Mutating a minibinder against a Saccharothrix N-acetyltransferase

The starting design is a 63-residue minibinder that rests two helices and an acidic tail against its target, an N-acetyltransferase from Saccharothrix.

Starting design: MKISKRDLSFDEIEEALAGMSDLERVEFFGELYRVNPKMFQRFIKERRRRAGKDDDFDDFDYI

Target, possibly one domain of the enzyme: MTSNEPWARTERLELRRWAPEHLAELRALAVLPEIVRYVGDGRPWSESTVTTRHREVLEHWRRQGFGWLAAHDGTGAFVGLVAVTRRSGEDSGIGVPAVEVGYWVVPGAWGRGYGTEATGAVVAEVFARGHADLLVARYDPANTASGRLLAKLSFTPHHVVDGERPLAYTVLARPDR

Structure prediction before any mutation:
């Protein structure tokens, strides 16, 4: 155990590096229909999907030195996660390398501004630590709450991939220093 | 290069990207989408194909 300090801190939250013990939290969220409604095919994740994604996140941290953050409130309760993933120019959807950002909040904590608070802090810290010059976030346009959150964080529209499950892509460049 | 509604080849788009920073490229692709969205989609798909990527779905989106 090298440090007990969170990776970042907000008014109400501690943001900590995703760790092996967070598998249980991911499992609990990823099976909830209201969480996955706008994710992928919209179905609750299988156990194999949960364990595979958790392993990939742990490996991303080892390789890159940044990754998903677990958010905990002042009582220590898990509030949600901020997903942070380096994407190649082929995988970012915008034609250049970028860091993709996403977020889930436990349903009992919805409506309290935690998504904006956690995601905003992670975005700022990713830029401050030099992990990215360009961020991308994608969401189903029917998920208007996510669109408003991204706009509040100054992401701007880039394009939409139409289809049975449309995806809107938004981008945010690192501010000038 | 000016972007128009006429179709560009993959090589023409790659040539236009030469010398651009990543930020300039993201702006270029945004403009390509606004002017010729089908060409944008074809280019992104073709670049993935040339890189040996299949159409594996990366499902993590936030809410």
């Amino acid at each position: 155990m090298t440090s007990n300090e969170p990776w970042a801190r907000t008014e109400r939250l501690e943001l900590r590096r995703w760790a092996p013990e967070h598998l249980a939290e991911l499992r609990a969220l990823a099976v909830l229909p209201e969480i996955v409604r706008y994710v992928g095919d919209g179905r609750p994740w299988s156990e194999s999907t949960v364990t595979t994604r958790h392993r990939e996140v742990l490996e991303h941290w080892r390789r890159q030195g940044f990754g998903w953050l677990a958010a905990h409130d002042g009582t220590g309760a898990f509030v949600g996660l901020v997903a942070v993933t380096r994407r190649s120019g082929e995988d970012s959807g915008i034609g250049v390398p970028a860091v993709e950002v996403g977020y889930w909040v436990v349903p009992g904590a919805w409506g309290r501004g935690y998504g904006t608070e956690a995601t905003g802090a992670v975005v700022a810290e990713v830029f401050a630590r030099g992990h990215a010059d360009l961020l991308v976030a994608r969401y189903d346009p029917a998920n208007t709450a996510s669109g408003r959150l991204l706009a509040k964080l100054s992401f701007t529209p880039h394009h939409v991939v139409d289809g049975e499950r449309p995806l809107a892509y938004t981008v945010l460049a690192r501010p000038d220093r | 290069m000016k972007i128009s509604k006429r179709d560009l080849s993959f090589d023409e788009i790659e040539e236009a990207l030469a010398g651009m920073s990543d930020l300039e490229r993201v702006e270029f692709f945004g403009e390509l989408y606004r002017v010729n969205p089908k060409m944008f989609q074809r280019f992104i798909k073709e670049r993935r194909r040339r890189a040996g990527k299949d159409d594996d779905f990366d499902d993590f989106d936030y809410i």

Binder helices 2 and 3 lie along the target's Glu90–Val96 loop and the strand carrying its His158–Val160. The tail ends at Ile63, which hydrogen-bonds to target Tyr103 and Ser146. Every structure and binding outcome here is computed, and nothing has been measured.

Each mutant is made from and compared with the reference, the best design so far. Residues belong to the binder unless marked as the target's.

Q: What does Phe60Asp + Asp61Asn do in the tail?

A: It is predicted to destabilize the complex. Asn61 removes a negative charge near target Glu100 and packs on target Arg53, while Asp60, like the ring it replaces, only grazes the surface. Several helix contacts also shift. Relieving the apparent repulsion is not enough, though either mutation could be responsible.

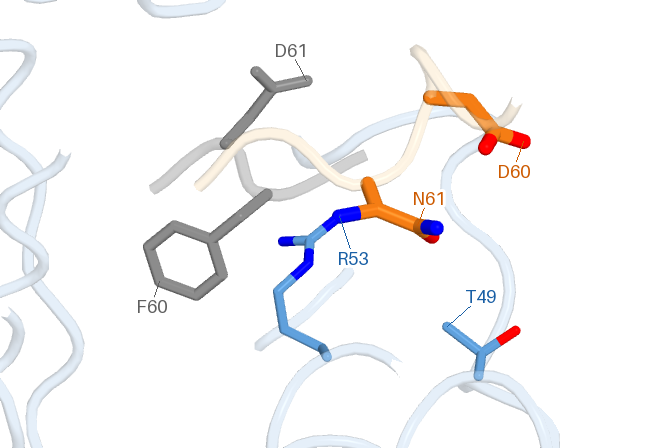
Asp61Asn and Phe60Asp near target Thr49 and Arg53, with the old binder laid onto the new pose, old side chains gray, new ones orange and target residues blue. Dashes in these pictures mark polar contacts in a single prediction; the text counts only contacts that most of the models share.

Q: How does Leu23Met + Asp59His + Phe60Tyr fare?

A: The prediction is a less stable complex. All three positions previously made only glancing contact. Now Met23 packs on target Ala173, His59 hydrogen-bonds to target Glu56 and Arg87, and Tyr60 lies against target Arg138 and Leu167. Asp22 and Val26 lose packing on the target loop, but the contacts do not clearly explain the result.

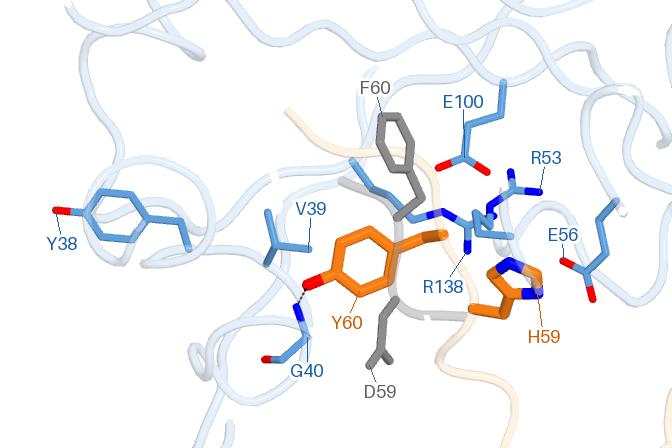
Phe60Tyr and Asp59His with target Arg53, Glu56 and Arg138.

Q: What follows from Ile44Val + Arg48His in helix 3?

A: Strong destabilization is predicted, with no reliable pose. Ile44 only brushes target Gly95, but Arg48 forms a salt bridge with target Asp91 and a hydrogen bond to the backbone of target Glu90. Histidine, shorter and mostly neutral, plausibly cannot serve this acidic patch.

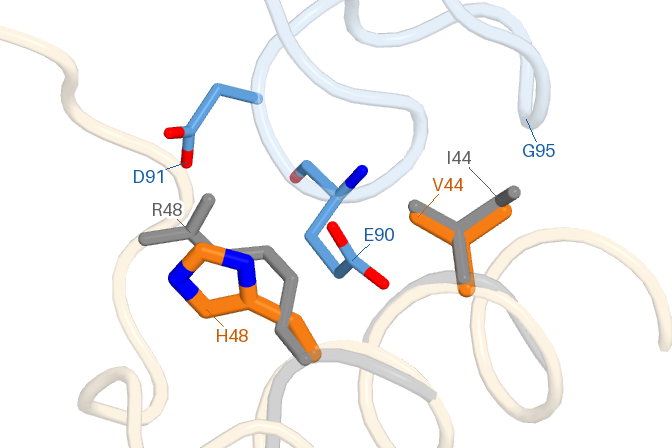
Arg48His and Ile44Val overlaid on the earlier pose, near target Glu90, Asp91 and Gly95.

Q: What about Phe40Leu + Asp61Leu?

A: This pair is predicted to destabilize the complex greatly, leaving its geometry uncertain. Phe40 in helix 3 packs on target His158 and His159, and leucine lacks its flat ring. Leu61 removes the charge near target Glu100 but brings a nonpolar group into polar surroundings. Either could be costly.

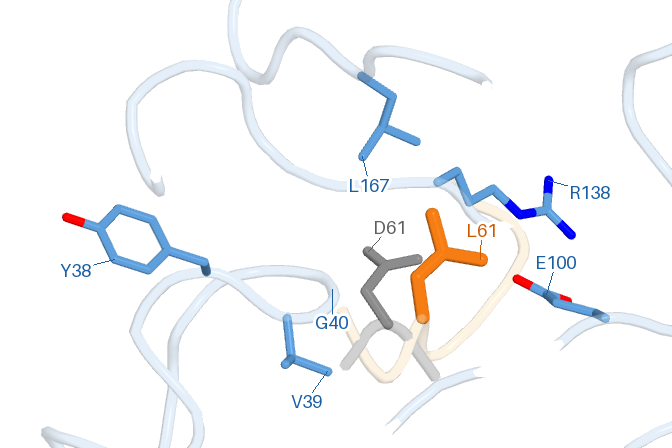
Asp61Leu with target Val39, Glu100 and Arg138.

Q: How does Phe40His + Asp59Asn + Phe60Tyr compare?

A: The complex is predicted to be far less stable, and no dependable pose emerges. The two tail residues make little contact in the reference, so suspicion falls on position 40. Histidine keeps a ring there, but a smaller, more polar one that may pack poorly on the target's histidines.

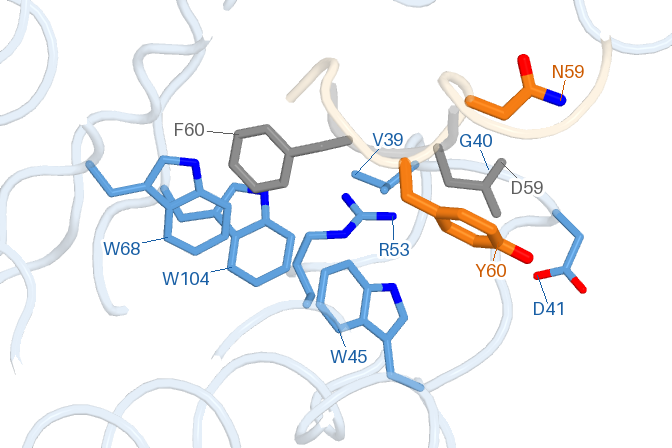
Phe60Tyr and Asp59Asn with target Val39, Trp45 and Arg53.

Q: What is the effect of Lys53Gln + Tyr62Lys, both beyond helix 3?

A: A large loss of stability is predicted, and the binder cannot be placed with confidence. Glutamine lacks the charge for Lys53's salt bridge with target Asp91. Tyr62 lightly touches target Trp104 and Arg138, and a lysine there might be repelled by that arginine.

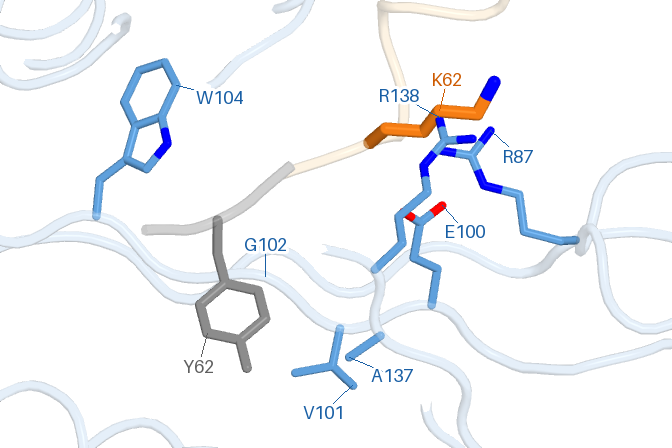
Tyr62Lys overlaid on the earlier pose, near target Glu100, Trp104 and Arg138.

Q: What happens with Phe40Ser + Arg47Leu + Phe57Asn?

A: Together they are predicted to destabilize the complex. Ser40 gives up the target histidines, and Asn57 loses the packing on target Gly40. Leu47 trades a hydrogen bond to the backbone of target Gly95 for packing on target Glu90. Losing the two rings is a likely cost, and Leu47's own effect cannot be separated.

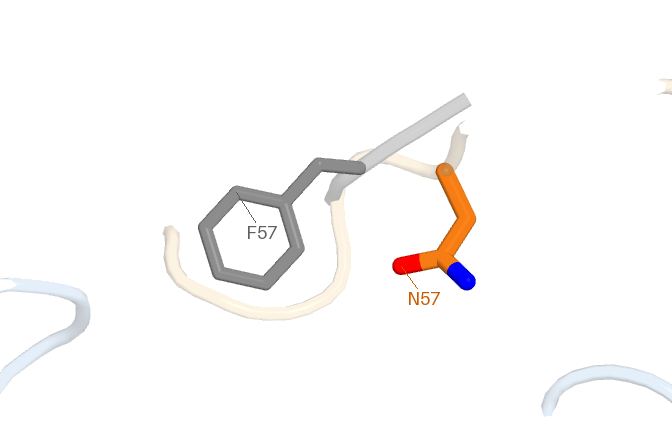
Phe57Asn, with the old binder laid onto the new pose and no target residue near enough to draw.

Q: How does the complex respond to Gln41Phe + Tyr62Gln?

A: The pair is predicted to stabilize it. In helix 3, Gln41 only skims target Val160, whereas Phe41 lays a nonpolar ring on target His159 and Val161. Gln62 replaces a loosely held tyrosine, hydrogen-bonds to the backbone of target Gly40, and packs on target Arg138 and Leu167.

The tail also sits differently, with Phe60 against target Trp45 and both Asp58 and Asp61 forming salt bridges with target Arg53. Either mutation may drive the gain, and both pass into the new reference.

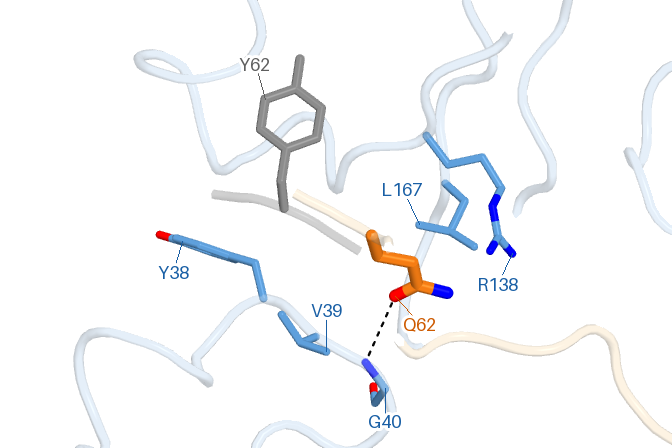
Tyr62Gln near target Gly40, Arg138 and Leu167, with the old binder laid onto the new pose.

Q: What does Leu23Val + Phe60Ile do?

A: Predicted stability is essentially unchanged, so the reference stays. Val23 in helix 2 grazes target Asp133 and Ala173 just as leucine does. Ile60 loses target Thr49 but keeps packing on target Trp45 and Arg53, suggesting that this spot does not require a ring.

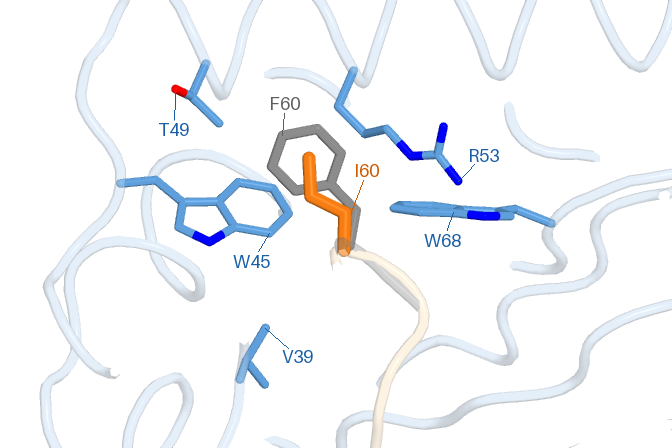
Phe60Ile with target Trp45, Thr49 and Arg53.

Q: What comes of Tyr33Phe + Lys53Arg + Asp61Glu?

A: These conservative swaps are predicted to destabilize the complex severely, with no trustworthy pose. Phe33 lacks the hydroxyl with which Tyr33, in helix 2, can bond to the backbone of target Val160. Asp61 bridges target Arg53 and Arg87 and hydrogen-bonds to target Trp68 and Thr85, a network the longer glutamate may not fit. The binder's Arg53 keeps the charge that pairs with target Asp91.

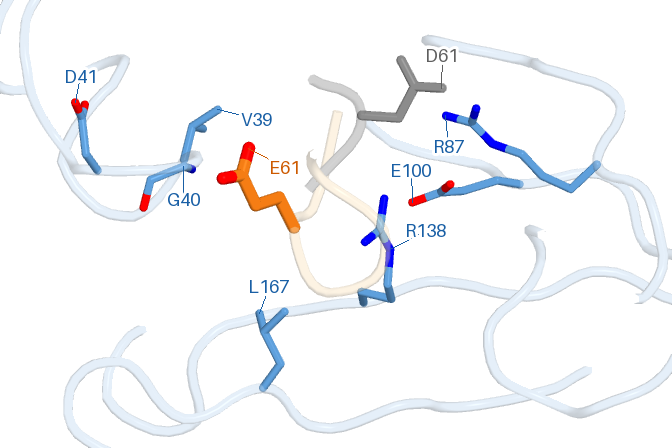
Asp61Glu overlaid on the earlier pose, near target Arg87, Glu100 and Arg138.

Q: Where does Phe40His + Ala51Asn + Ile63Leu lead?

A: It leads to a much less stable predicted complex and an unresolved pose. Phe40 again gives way to histidine, and Asn51 adds bulk where alanine sits against target Glu90. Ile63 packs on target Gly102, Tyr103, Ser146 and Leu150, where leucine's different branching may fit poorly. No single cause is isolated.

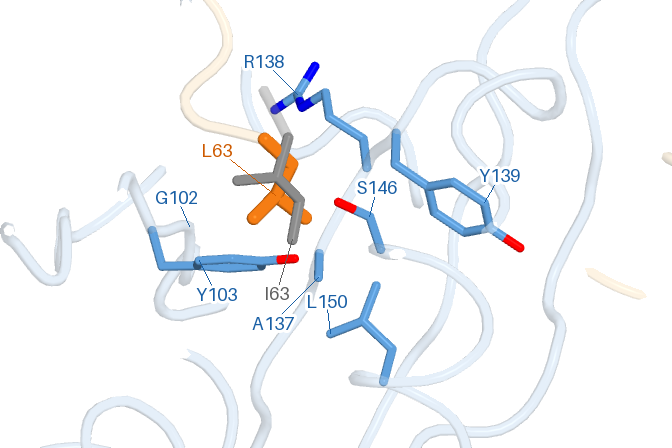
Ile63Leu with target Tyr103, Ser146 and Leu150.

Q: How does Val26Trp + Asp61Arg turn out?

A: Stability is predicted to fall sharply, and no convincing pose is found. Val26 in helix 2 nestles against target Val96 and Leu134, where tryptophan is probably too large. Arg61 would put a positive charge by target Arg53 and Arg87, the aspartate's salt-bridge partners.

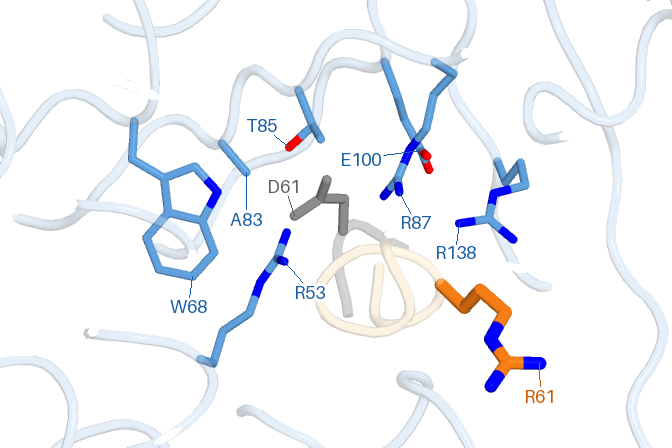
Asp61Arg overlaid on the earlier pose, near target Arg53, Arg87 and Glu100.

Q: What is the outcome of Arg25Lys + Phe60Trp?

A: The mutant is predicted to leave stability about where it is, and is not kept. Lys25 in helix 2 packs on target Val96 as arginine does, presumably through its hydrocarbon stem. Trp60 retains phenylalanine's contacts with target Trp45, Thr49 and Arg53, so the larger ring seems tolerated without benefit.

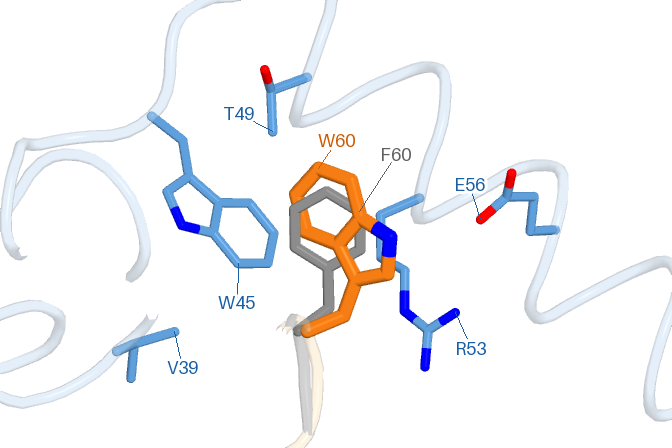
Phe60Trp with target Trp45, Thr49 and Arg53.

Q: What does Asp22Glu + Val26Ile + Lys53Arg produce?

A: Heavy destabilization is predicted, without a credible pose. Asp22 only brushes target Val96 and Pro97, and position 53 stays positive. Even isoleucine's extra carbon might crowd Val26's site and disturb its backbone hydrogen bond to target His158, but the contacts leave the size of the loss unexplained.

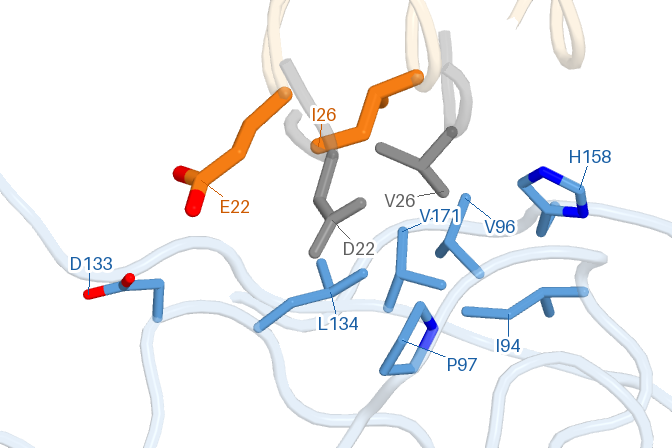
Val26Ile and Asp22Glu overlaid on the earlier pose, near target Val96, Leu134 and His158.

Q: How does Phe29Leu + Ile44Arg + Lys53Arg perform?

A: It is predicted to stabilize the complex. Where Ile44 hardly reaches the target loop, the long, polar Arg44 hydrogen-bonds to target His159 and the backbone of target Gly93, plausibly the main gain. Leu29 in helix 2 keeps target Gly95 but lets go of target Val96. The binder's Arg53 preserves the salt bridge with target Asp91, so it seems unlikely to explain the earlier losses alone. All three enter the reference.

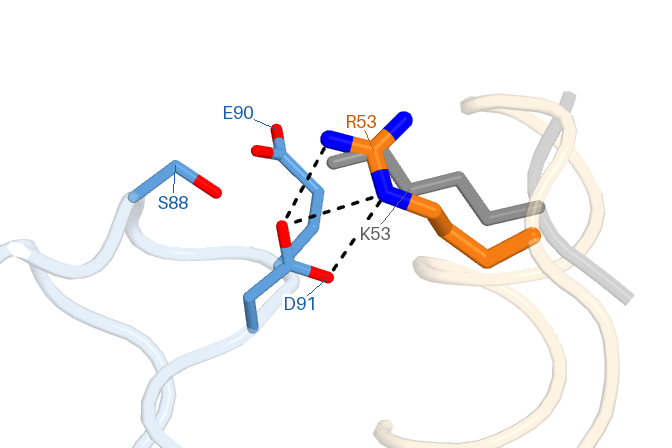
Lys53Arg with target Ser88, Glu90 and Asp91.

Q: What happens to the tail with Phe57Asn + Gln62Tyr?

A: The complex is predicted to lose stability. Asn57 abandons phenylalanine's packing on target Asp91 and Gly93, and Arg44 loses its hydrogen bonds nearby. Tyr62 packs on target Trp68, Ala83, Gly102 and Trp104 but forfeits glutamine's bond to target Gly40. The new aromatic packing apparently does not repay these losses.

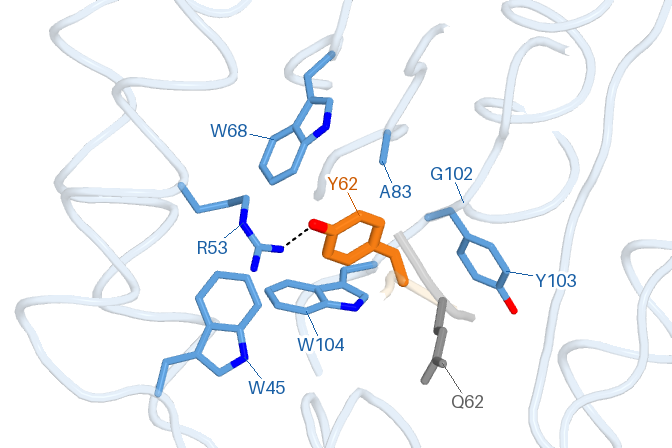
Gln62Tyr with target Trp68, Ala83, Gly102 and Trp104.

Q: What does Met39Ser + Arg47Leu do in helix 3?

A: The prediction is a more stable complex, and both mutations are carried forward. Position 39 has no lasting target contact before or after. Leu47 exchanges arginine's hydrogen bond to target Gly95 for packing on target Glu90 and Gly95, while Arg44 moves its bond from target His159 to target Tyr169. Leucine may suit this loop, with its earlier benefit masked by the loss of Phe40 and Phe57, though Ser39 could contribute indirectly.

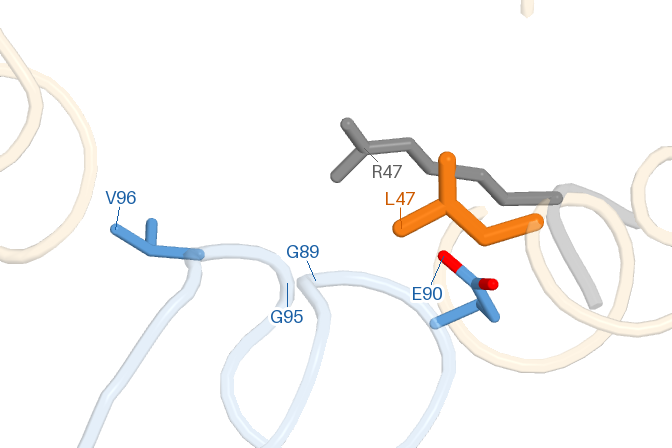
Arg47Leu with target Glu90, Gly95 and Val96.

Q: How does Val26Arg + Tyr33Ala in helix 2 fare?

A: It is predicted to destabilize the complex drastically, leaving no well-defined pose. Arg26 brings a long, charged side chain to the nonpolar site at target Val96 and Leu134. Ala33 loses both the ring on target His159 and the hydroxyl near target Val160.

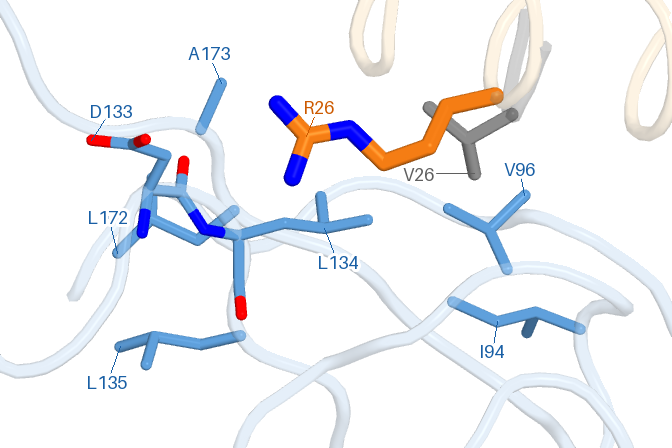
Val26Arg overlaid on the earlier pose, near target Ile94, Val96 and Leu134.

The best design overall carries Phe29Leu + Met39Ser + Gln41Phe + Ile44Arg + Arg47Leu + Lys53Arg + Tyr62Gln. Its complex is predicted to be far more stable than the starting one, with a confidently modelled interface.

Final design: MKISKRDLSFDEIEEALAGMSDLERVEFLGELYRVNPKSFFRFRKELRRRAGRDDDFDDFDQI

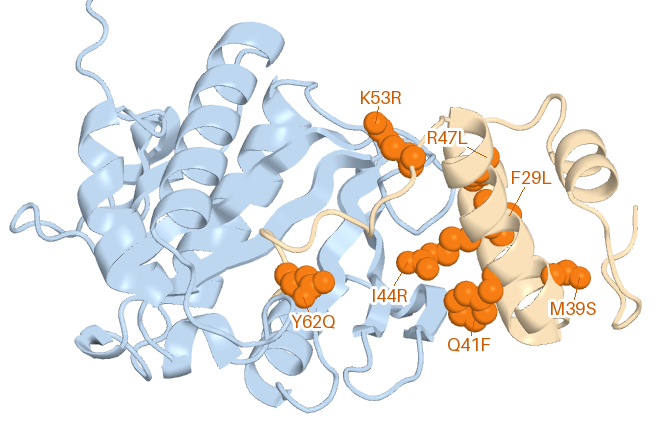
The whole final complex, with the target pale blue, the binder pale orange and side chains that differ from the start as orange spheres.

What does this target want? Mutations always came in groups, so preferences at single positions are inferences. Along the target's His158–Val161 strand, the predictions favor aromatic side chains: Tyr33 with its hydroxyl, Phe40 and Phe41. Beside target Val96 and Leu134, they favor the small, nonpolar Val26. At the target's acidic loop, they favor positive charges at binder positions 48 and 53, the reach of Arg44, and packing from Leu47 and Phe57.

In the tail, the predictions favor Asp58 and Asp61 facing the target's arginines, Gln62 bonding to its backbone, and Ile63 against target Tyr103 and Leu150. Position 60 accepts phenylalanine, isoleucine or tryptophan. They argue against enlarging Val26, removing the charges at 48 and 53, or replacing Tyr33, Phe40, Phe57 or Asp61, even though Asp61 sits near a like charge.